Mutations in a minibinder against an anti-sigma factor antagonist

The target is an anti-sigma factor antagonist from Streptomycetaceae, possibly one domain of the full protein. The binder is a miniprotein of 63 residues.

Target sequence: MARATVFALRGELDHHSAVQLAEAADAALAGPRLQPLLVIDCADLDFCDSTGISTLVTIHQRLSARGGVLRLAAVPGSVARVFGLTGLDQAIGVFATAQRALADTLHPPTGDIPSSAPAARERQVEGR

Starting binder sequence: NPPPGKPITVEFLKRRLKQVLAAGLEENFLYILDLFSYILKLSKEEARRVYEEVKEYVKRNNQ

The site combines a target helix bearing S54, V57, H60, Q61 and S64 with the largely helical stretch from G84 to A91. The starting binder meets it with its N-terminal loop and first two helices. All structures and binding outcomes here are predictions, with no experimental measurement behind them. Each design is made from and compared with the template, the best binder up to that point, which is initially the starting sequence.

Design 1. P4N+R16M+N28D+I32L alters four binder residues. P4 grazes target A91, while R16 hydrogen bonds to the backbone of target G84 and L85 and rests on T86. N28 contacts target L85, and I32 both L85 and T86. Predicted affinity is much lower, and no reliable binding mode emerges. Methionine cannot reproduce the hydrogen bonds of an arginine side chain, which may contribute, but the four effects cannot be separated.

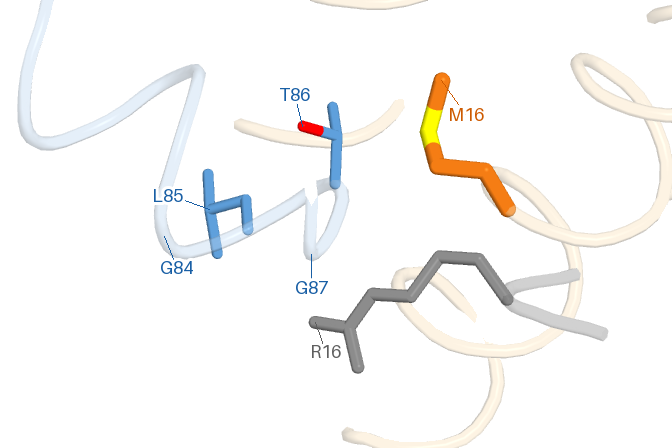
Binder R16M beside target G84, L85, T86 and G87, with the old side chain gray, the new one orange and target residues blue. Here and below, any dashes link polar atoms that lie close in one sampled model; only those that persist from model to model count as bonds in the text.

Design 2. In K6M+I8F+F12W+N28E, binder K6 gives up a side chain but not the backbone through which it hydrogen bonds to target H60 and A91. I8 lies against target H60, Q61 and L88, F12 against G87 and A91, and N28 against L85. The combination is predicted to be deleterious. Its placement on the target is uncertain, though larger rings at both 8 and 12 could crowd the surface around target A91.

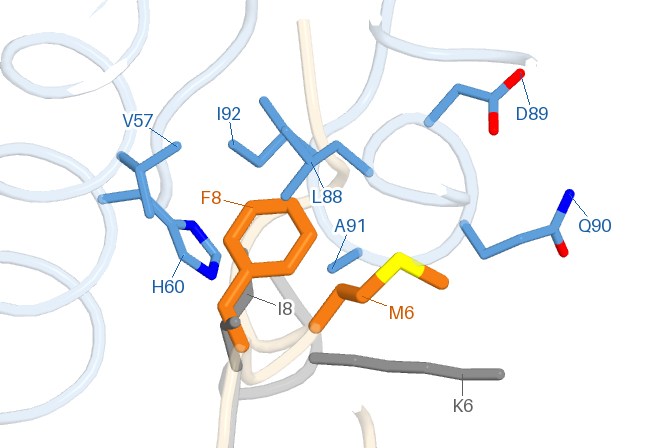
Binder K6M and I8F near target V57, H60 and L88 to I92, with the variant overlaid on the template's pose.

Design 3. K6E+R16N+I32V reverses the charge of binder K6, whose backbone binds target H60 and A91, and shortens R16 and I32, which both touch target T86. These mutations are expected to reduce affinity sharply, and the complex cannot be modelled with confidence. Asparagine may be too short to reach the target backbone that R16 binds, although no mutation is tested alone.

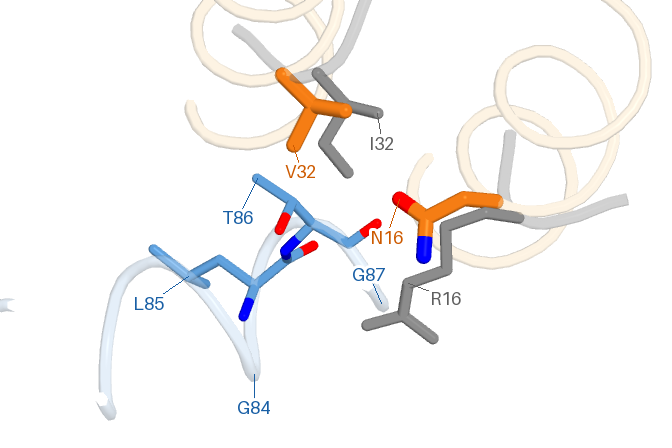
Binder R16N and I32V next to target G84 to G87.

Design 4. K6W+R16Q+I32F+I39S changes the same three binder positions, which face target H60, A91 and G84 to T86, along with I39, which covers target S54 and V57. The set is expected to hurt greatly. No dependable pose is available to explain why, but losing both the arginine and the hydrophobic cover of target V57 is a plausible cost.

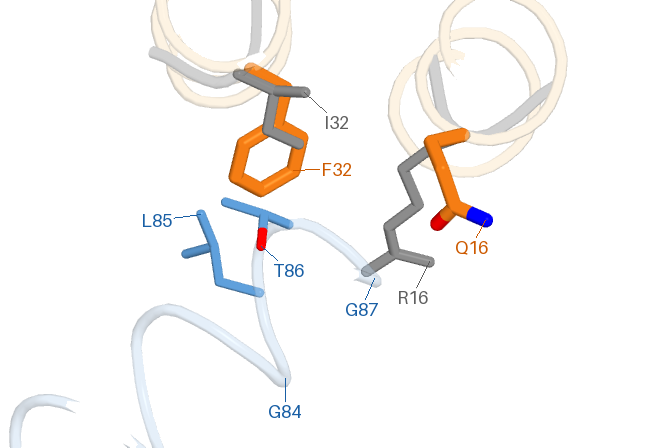
Binder R16Q and I32F near target G84 to G87, with the variant placed on the template's pose.

Design 5. I8E replaces the binder loop residue that nestles against target H60, Q61 and L88 and forms a backbone hydrogen bond to Q61. This single mutation is predicted to be strongly deleterious, leaving no well-defined complex. A carboxylate here would probably have to shed water beside target L88 without a compensating charge, suggesting that position 8 is a hydrophobic anchor.

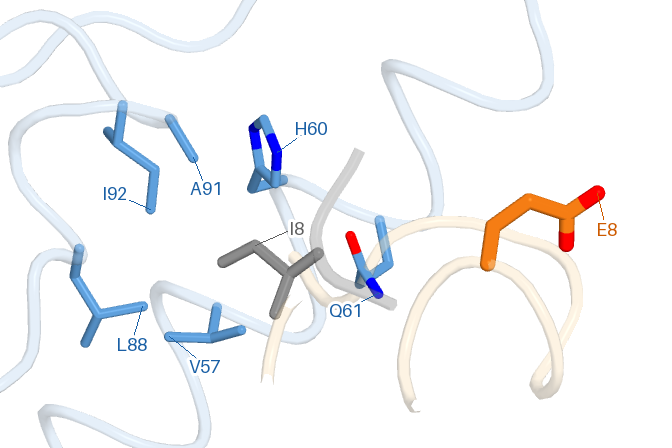
Binder I8E among target V57, H60, Q61, L88, A91 and I92, with the variant superimposed on the template's pose.

Design 6. K6W+I39L puts a large ring at binder K6, whose backbone binds target H60 and A91, and shifts the branch point of I39, which contacts target S54 and V57. Predicted affinity is far lower, with no trustworthy pose. Tryptophan may disturb the loop, or leucine may fit the target helix less well; either could be responsible.

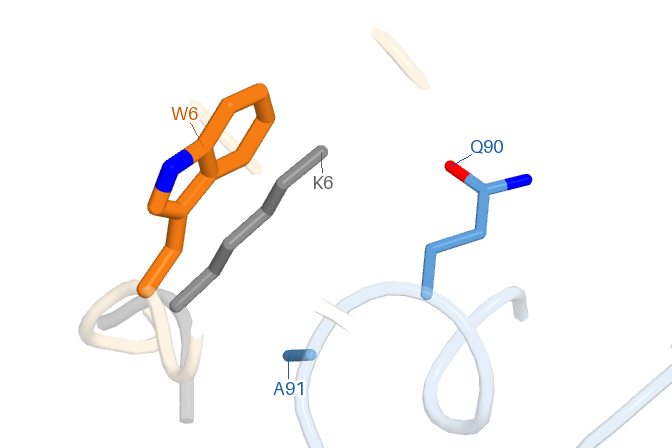
Binder K6W beside target Q90 and A91.

Design 7. N28D converts an amide in binder helix 2, lying against target L85, into an acid of nearly the same shape. The mutation is predicted to be beneficial, and this design becomes the template. D28 still touches target L85, and the distant binder P4 gains a contact with target G67. These contacts do not clearly explain the gain, but the result suggests that N28D was not the liability in design 1.

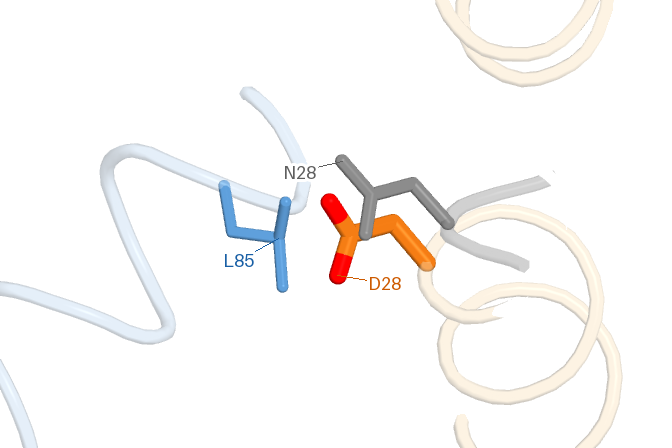
Binder N28D against target L85.

Design 8. I32K introduces a positive charge where binder I32 meets target L85 and T86. It is expected to reduce affinity greatly, and the binder no longer has a convincing placement. The likely difficulty is a long, charged side chain confined against an uncharged surface with no acid to pair with.

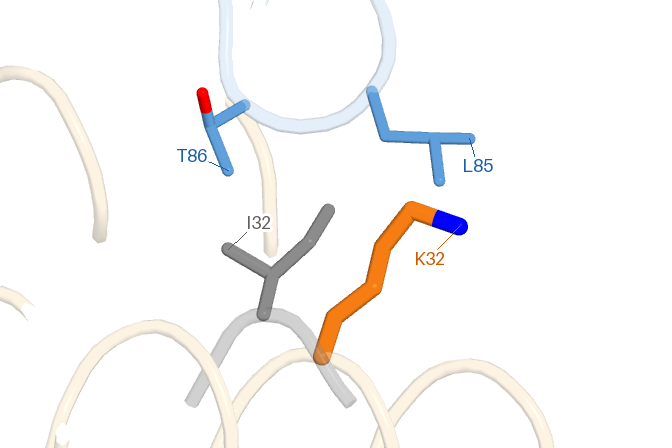
Binder I32K beside target L85 and T86.

Design 9. P3V+P4E+K6R remodels the binder's N-terminal loop. In the template, P3 brushes target V69, P4 touches G67, and K6 contacts A91 and makes a backbone hydrogen bond to H60. Predicted affinity is higher, and all three mutations are carried forward. V3 now rests on target Q90, while E4 contacts V69, forms a salt bridge with R71 and pairs its backbone with that of Q90. R6 keeps the bond to target H60, and binder G5 gains a backbone bond to target A91. Binder R16 loses its bond to target G84, and I32 its contact with T86. Replacing proline frees a backbone NH, so the gain plausibly reflects better backbone pairing plus the salt bridge, though no mutation is isolated.

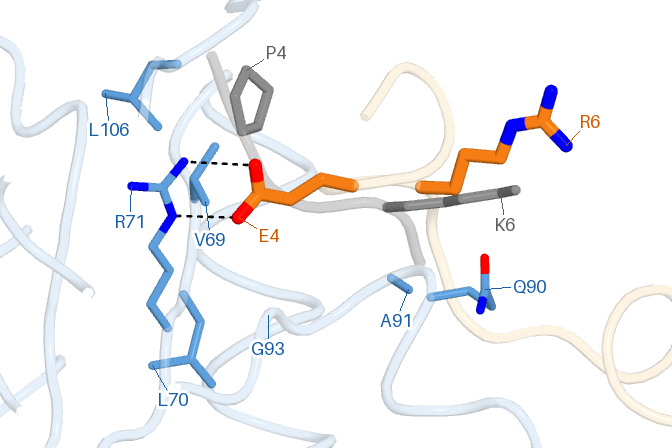
Binder P4E and K6R near target V69, R71, Q90 and A91, with the previous binder overlaid on the new pose.

Design 10. L35F+Y38F modifies binder helix 2, where L35 only skims target S50, V82 and T86, and Y38 contacts S50 and T51 and hydrogen bonds to the latter. The pair is expected to enhance affinity and enters the template. F35 fits against target I53, V82, T86 and L88, whereas F38 loses the hydrogen bond and just reaches S54. Binder I8 loses contact with target V57, and F12 with L88. Fuller occupation of the hydrophobic patch by F35 may outweigh these losses, but the two mutations are only seen together.

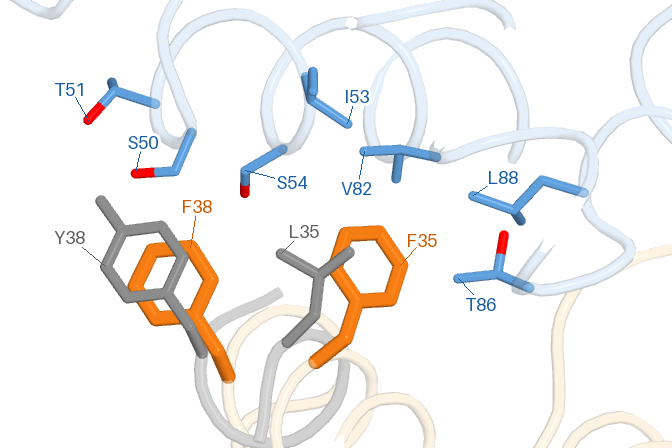
Binder L35F and Y38F among target S50, T51, I53, S54, V82, T86 and L88.

Design 11. R16Y exchanges the binder arginine that now hydrogen bonds to the backbone of target L85 and leans on T86. The mutation is predicted to be highly deleterious. Y16 nevertheless keeps both interactions and adds target G87, and binder N1 reaches target Q90, while binder F12 leaves target G87 and binder G5 loses its bond to target S64. The local contacts hardly account for so large a drop. Arginine's charge and multiple donors may suit the backbone carbonyls at this helix end better than a single hydroxyl does.

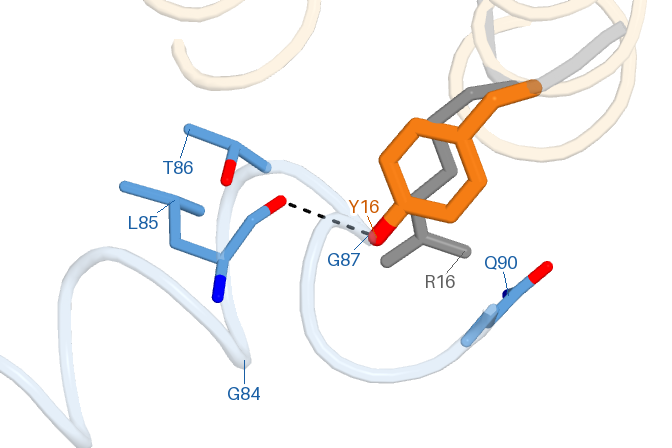
Binder R16Y near target G84 to G87 and Q90, with the previous binder superimposed on the new pose.

Design 12. F35H+F38A+I39L changes the binder's contact with the patch of target I53, V82, T86 and L88 (F35), with S54 (F38, lightly), and with S54 and V57 (I39). Predicted affinity is much lower. H35 only grazes target S50, I53 and S54, A38 makes no lasting contact, and L39 keeps the partners of isoleucine. A polar ring withdrawing from the hydrophobic patch is a likely cause, though the other mutations may contribute.

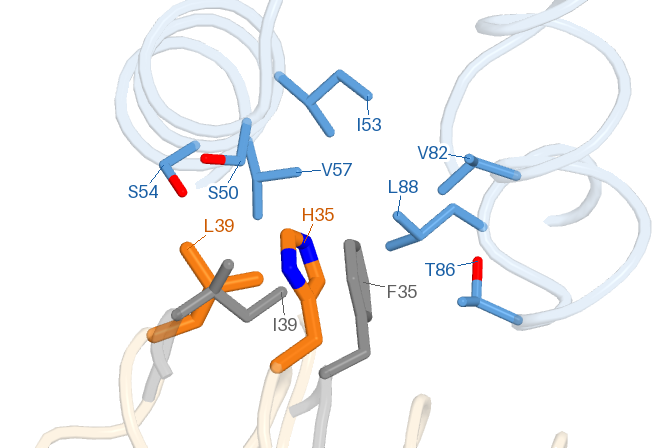
Binder F35H and I39L near target S50, I53, S54, V57, V82, T86 and L88.

Design 13. R6Y+F12M+I32V+F38Y involves binder R6, whose backbone binds target H60, and F12, I32 and F38, which touch target G87, L85 and, marginally, S54, respectively. The combination is expected to hurt considerably. Y6 retains the backbone bond, V32 contacts target L85 and T86, and Y38 settles on S54, but M12 scarcely reaches A91. In the loop, binder P7 gains contact with target S64 as binder G5 loses its bond to it. Weaker packing at 12 and a displaced loop are possible explanations.

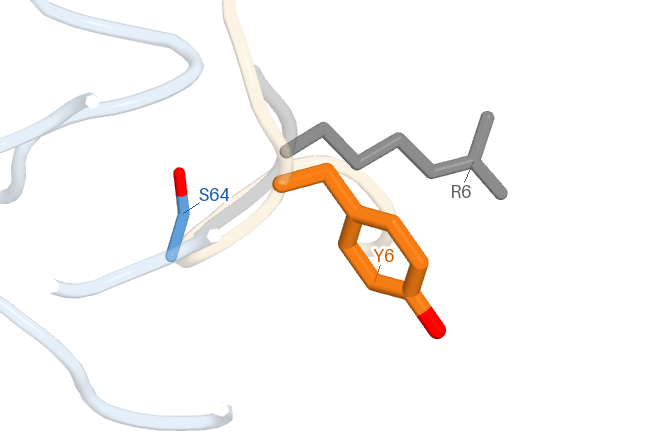
Binder R6Y with target S64.

Design 14. K55R swaps one basic residue for another in binder helix 3, where K55 has no persistent target contact. The mutation is predicted to be neutral and is not retained. R55 also stays clear of the target, consistent with a conservative change outside the interface.

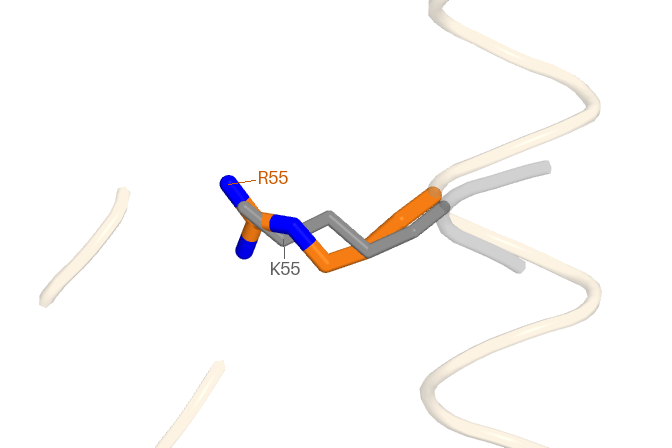
Binder K55R, with no target residue near enough to be shown.

Design 15. V3S+I32T+F35L+F36Y changes binder V3, which rests on target Q90, and three residues of helix 2. I32 touches target L85, F35 covers I53, V82, T86 and L88, and F36 contacts T86 and L88. The set is expected to help, and it becomes the template. S3 stays on target Q90, T32 and L35 both contact T86, and Y36 keeps its packing while adding a hydrogen bond to the T86 backbone. Binder I8 trades its packing on target Q61 for V57 and A91, and F12 moves from target G87 to A91. The new bond and the reseated I8 may offset the smaller residue at 35, although the credit cannot be divided. Phenylalanine at 35 thus appears dispensable in this setting, and a small, uncharged polar residue acceptable at 32.

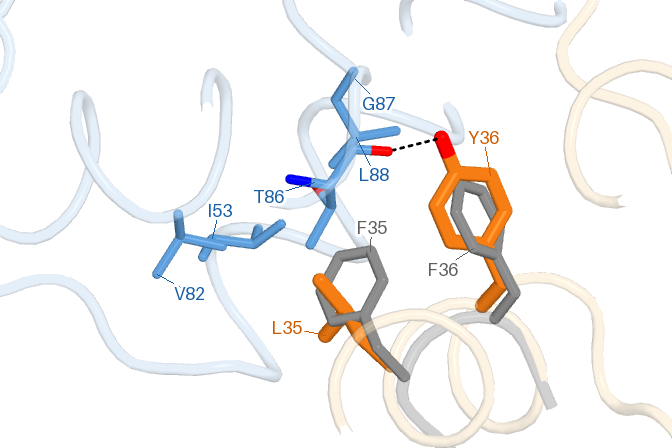
Binder F35L and F36Y near target I53, V82, T86, G87 and L88.

Design 16. N1D+F38N+I39K alters binder N1, which hydrogen bonds to the backbone of target Q90, F38, now lying on target S50 and S54, and I39, on S54 and V57. Predicted affinity is far lower, and no credible complex is obtained. Placing polar and charged groups where two hydrophobic residues cover the target helix is probably unfavorable, and N1D may add to the cost.

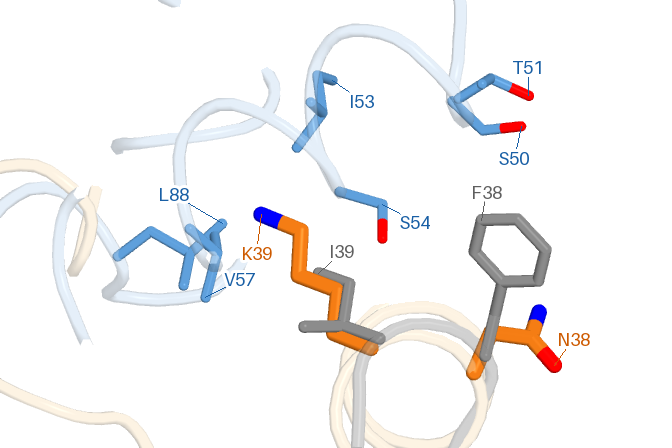
Binder I39K and F38N near target S50, T51, I53, S54, V57 and L88, with the variant overlaid on the template's pose.

Design 17. S3E+G5H+R16F replaces binder S3, on target Q90, and G5, whose backbone binds target S64 and A91. It also removes R16, which in this template binds the backbone of target G84 and L85 and contacts T86 and G87. The mutations are predicted to be strongly deleterious. E3 loses steady contact, and H5 keeps the bond to target S64 and touches V69 but no longer pairs with A91. F16 contacts target T86, G87 and Q90 without hydrogen bonding. Binder F12 gains target Q90, but N1 and E4 lose their bonds to it, and I8 leaves target L88. Added packing apparently cannot make up for the hydrogen bonds lost in both regions.

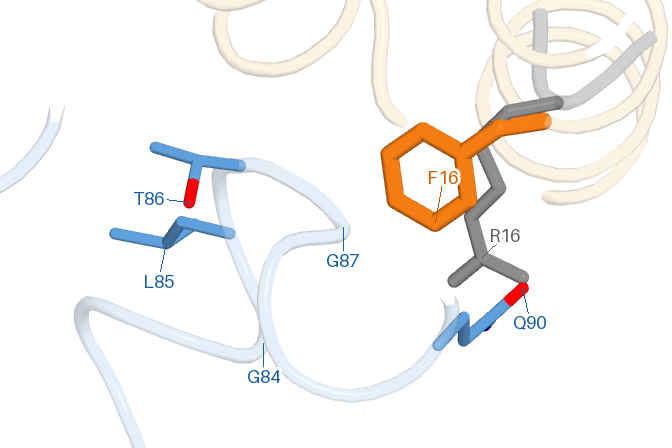
Binder R16F beside target G84 to G87 and Q90.

The best binder overall is design 15, which differs from the start by P3S+P4E+K6R+N28D+I32T+F36Y+Y38F. Its predicted affinity is much higher than that of the starting binder, and its interface is modelled with confidence.

Final binder sequence: NPSEGRPITVEFLKRRLKQVLAAGLEEDFLYTLDLYSFILKLSKEEARRVYEEVKEYVKRNNQ

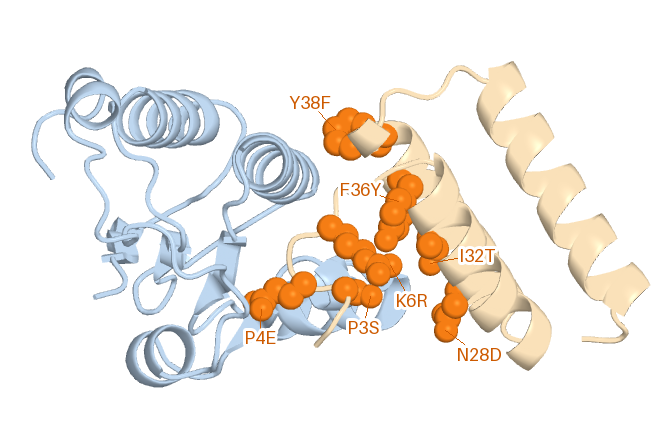
The whole final complex, with the target pale blue, the binder pale orange and side chains that differ from the start as orange spheres.

The predictions favor a binder that combines hydrophobic anchoring with hydrogen bonds to the target backbone. Isoleucine at binder position 8 sits among target V57, H60, L88, A91 and I92, and arginine at 16 engages the backbone of target G84 and L85. Every design that replaces either is predicted to bind less well, including the single mutations I8E and R16Y. In the binder's loop, the favored arrangement has G5 and R6 bonding through their backbone and glutamate at 4 pairing with target R71, although E4 also lies near the like charge of target D104.

Along binder helix 2, the predictions favor aspartate at 28, a compact uncharged residue at 32, leucine or phenylalanine at 35, and tyrosine at 36 to bond with the backbone of target T86. Hydrophobic residues at binder 38 and 39 cover target S50, S54 and V57, and F12 in helix 1 covers target A91. The changes most clearly disfavored are an acid at 8, lysine at 32 and tyrosine in place of R16. Aromatic residues at 6, replacement of G5 or F12, histidine at 35 and strongly polar residues at 38 or 39 are also best avoided, with the caveat that these appear only in combination with other mutations.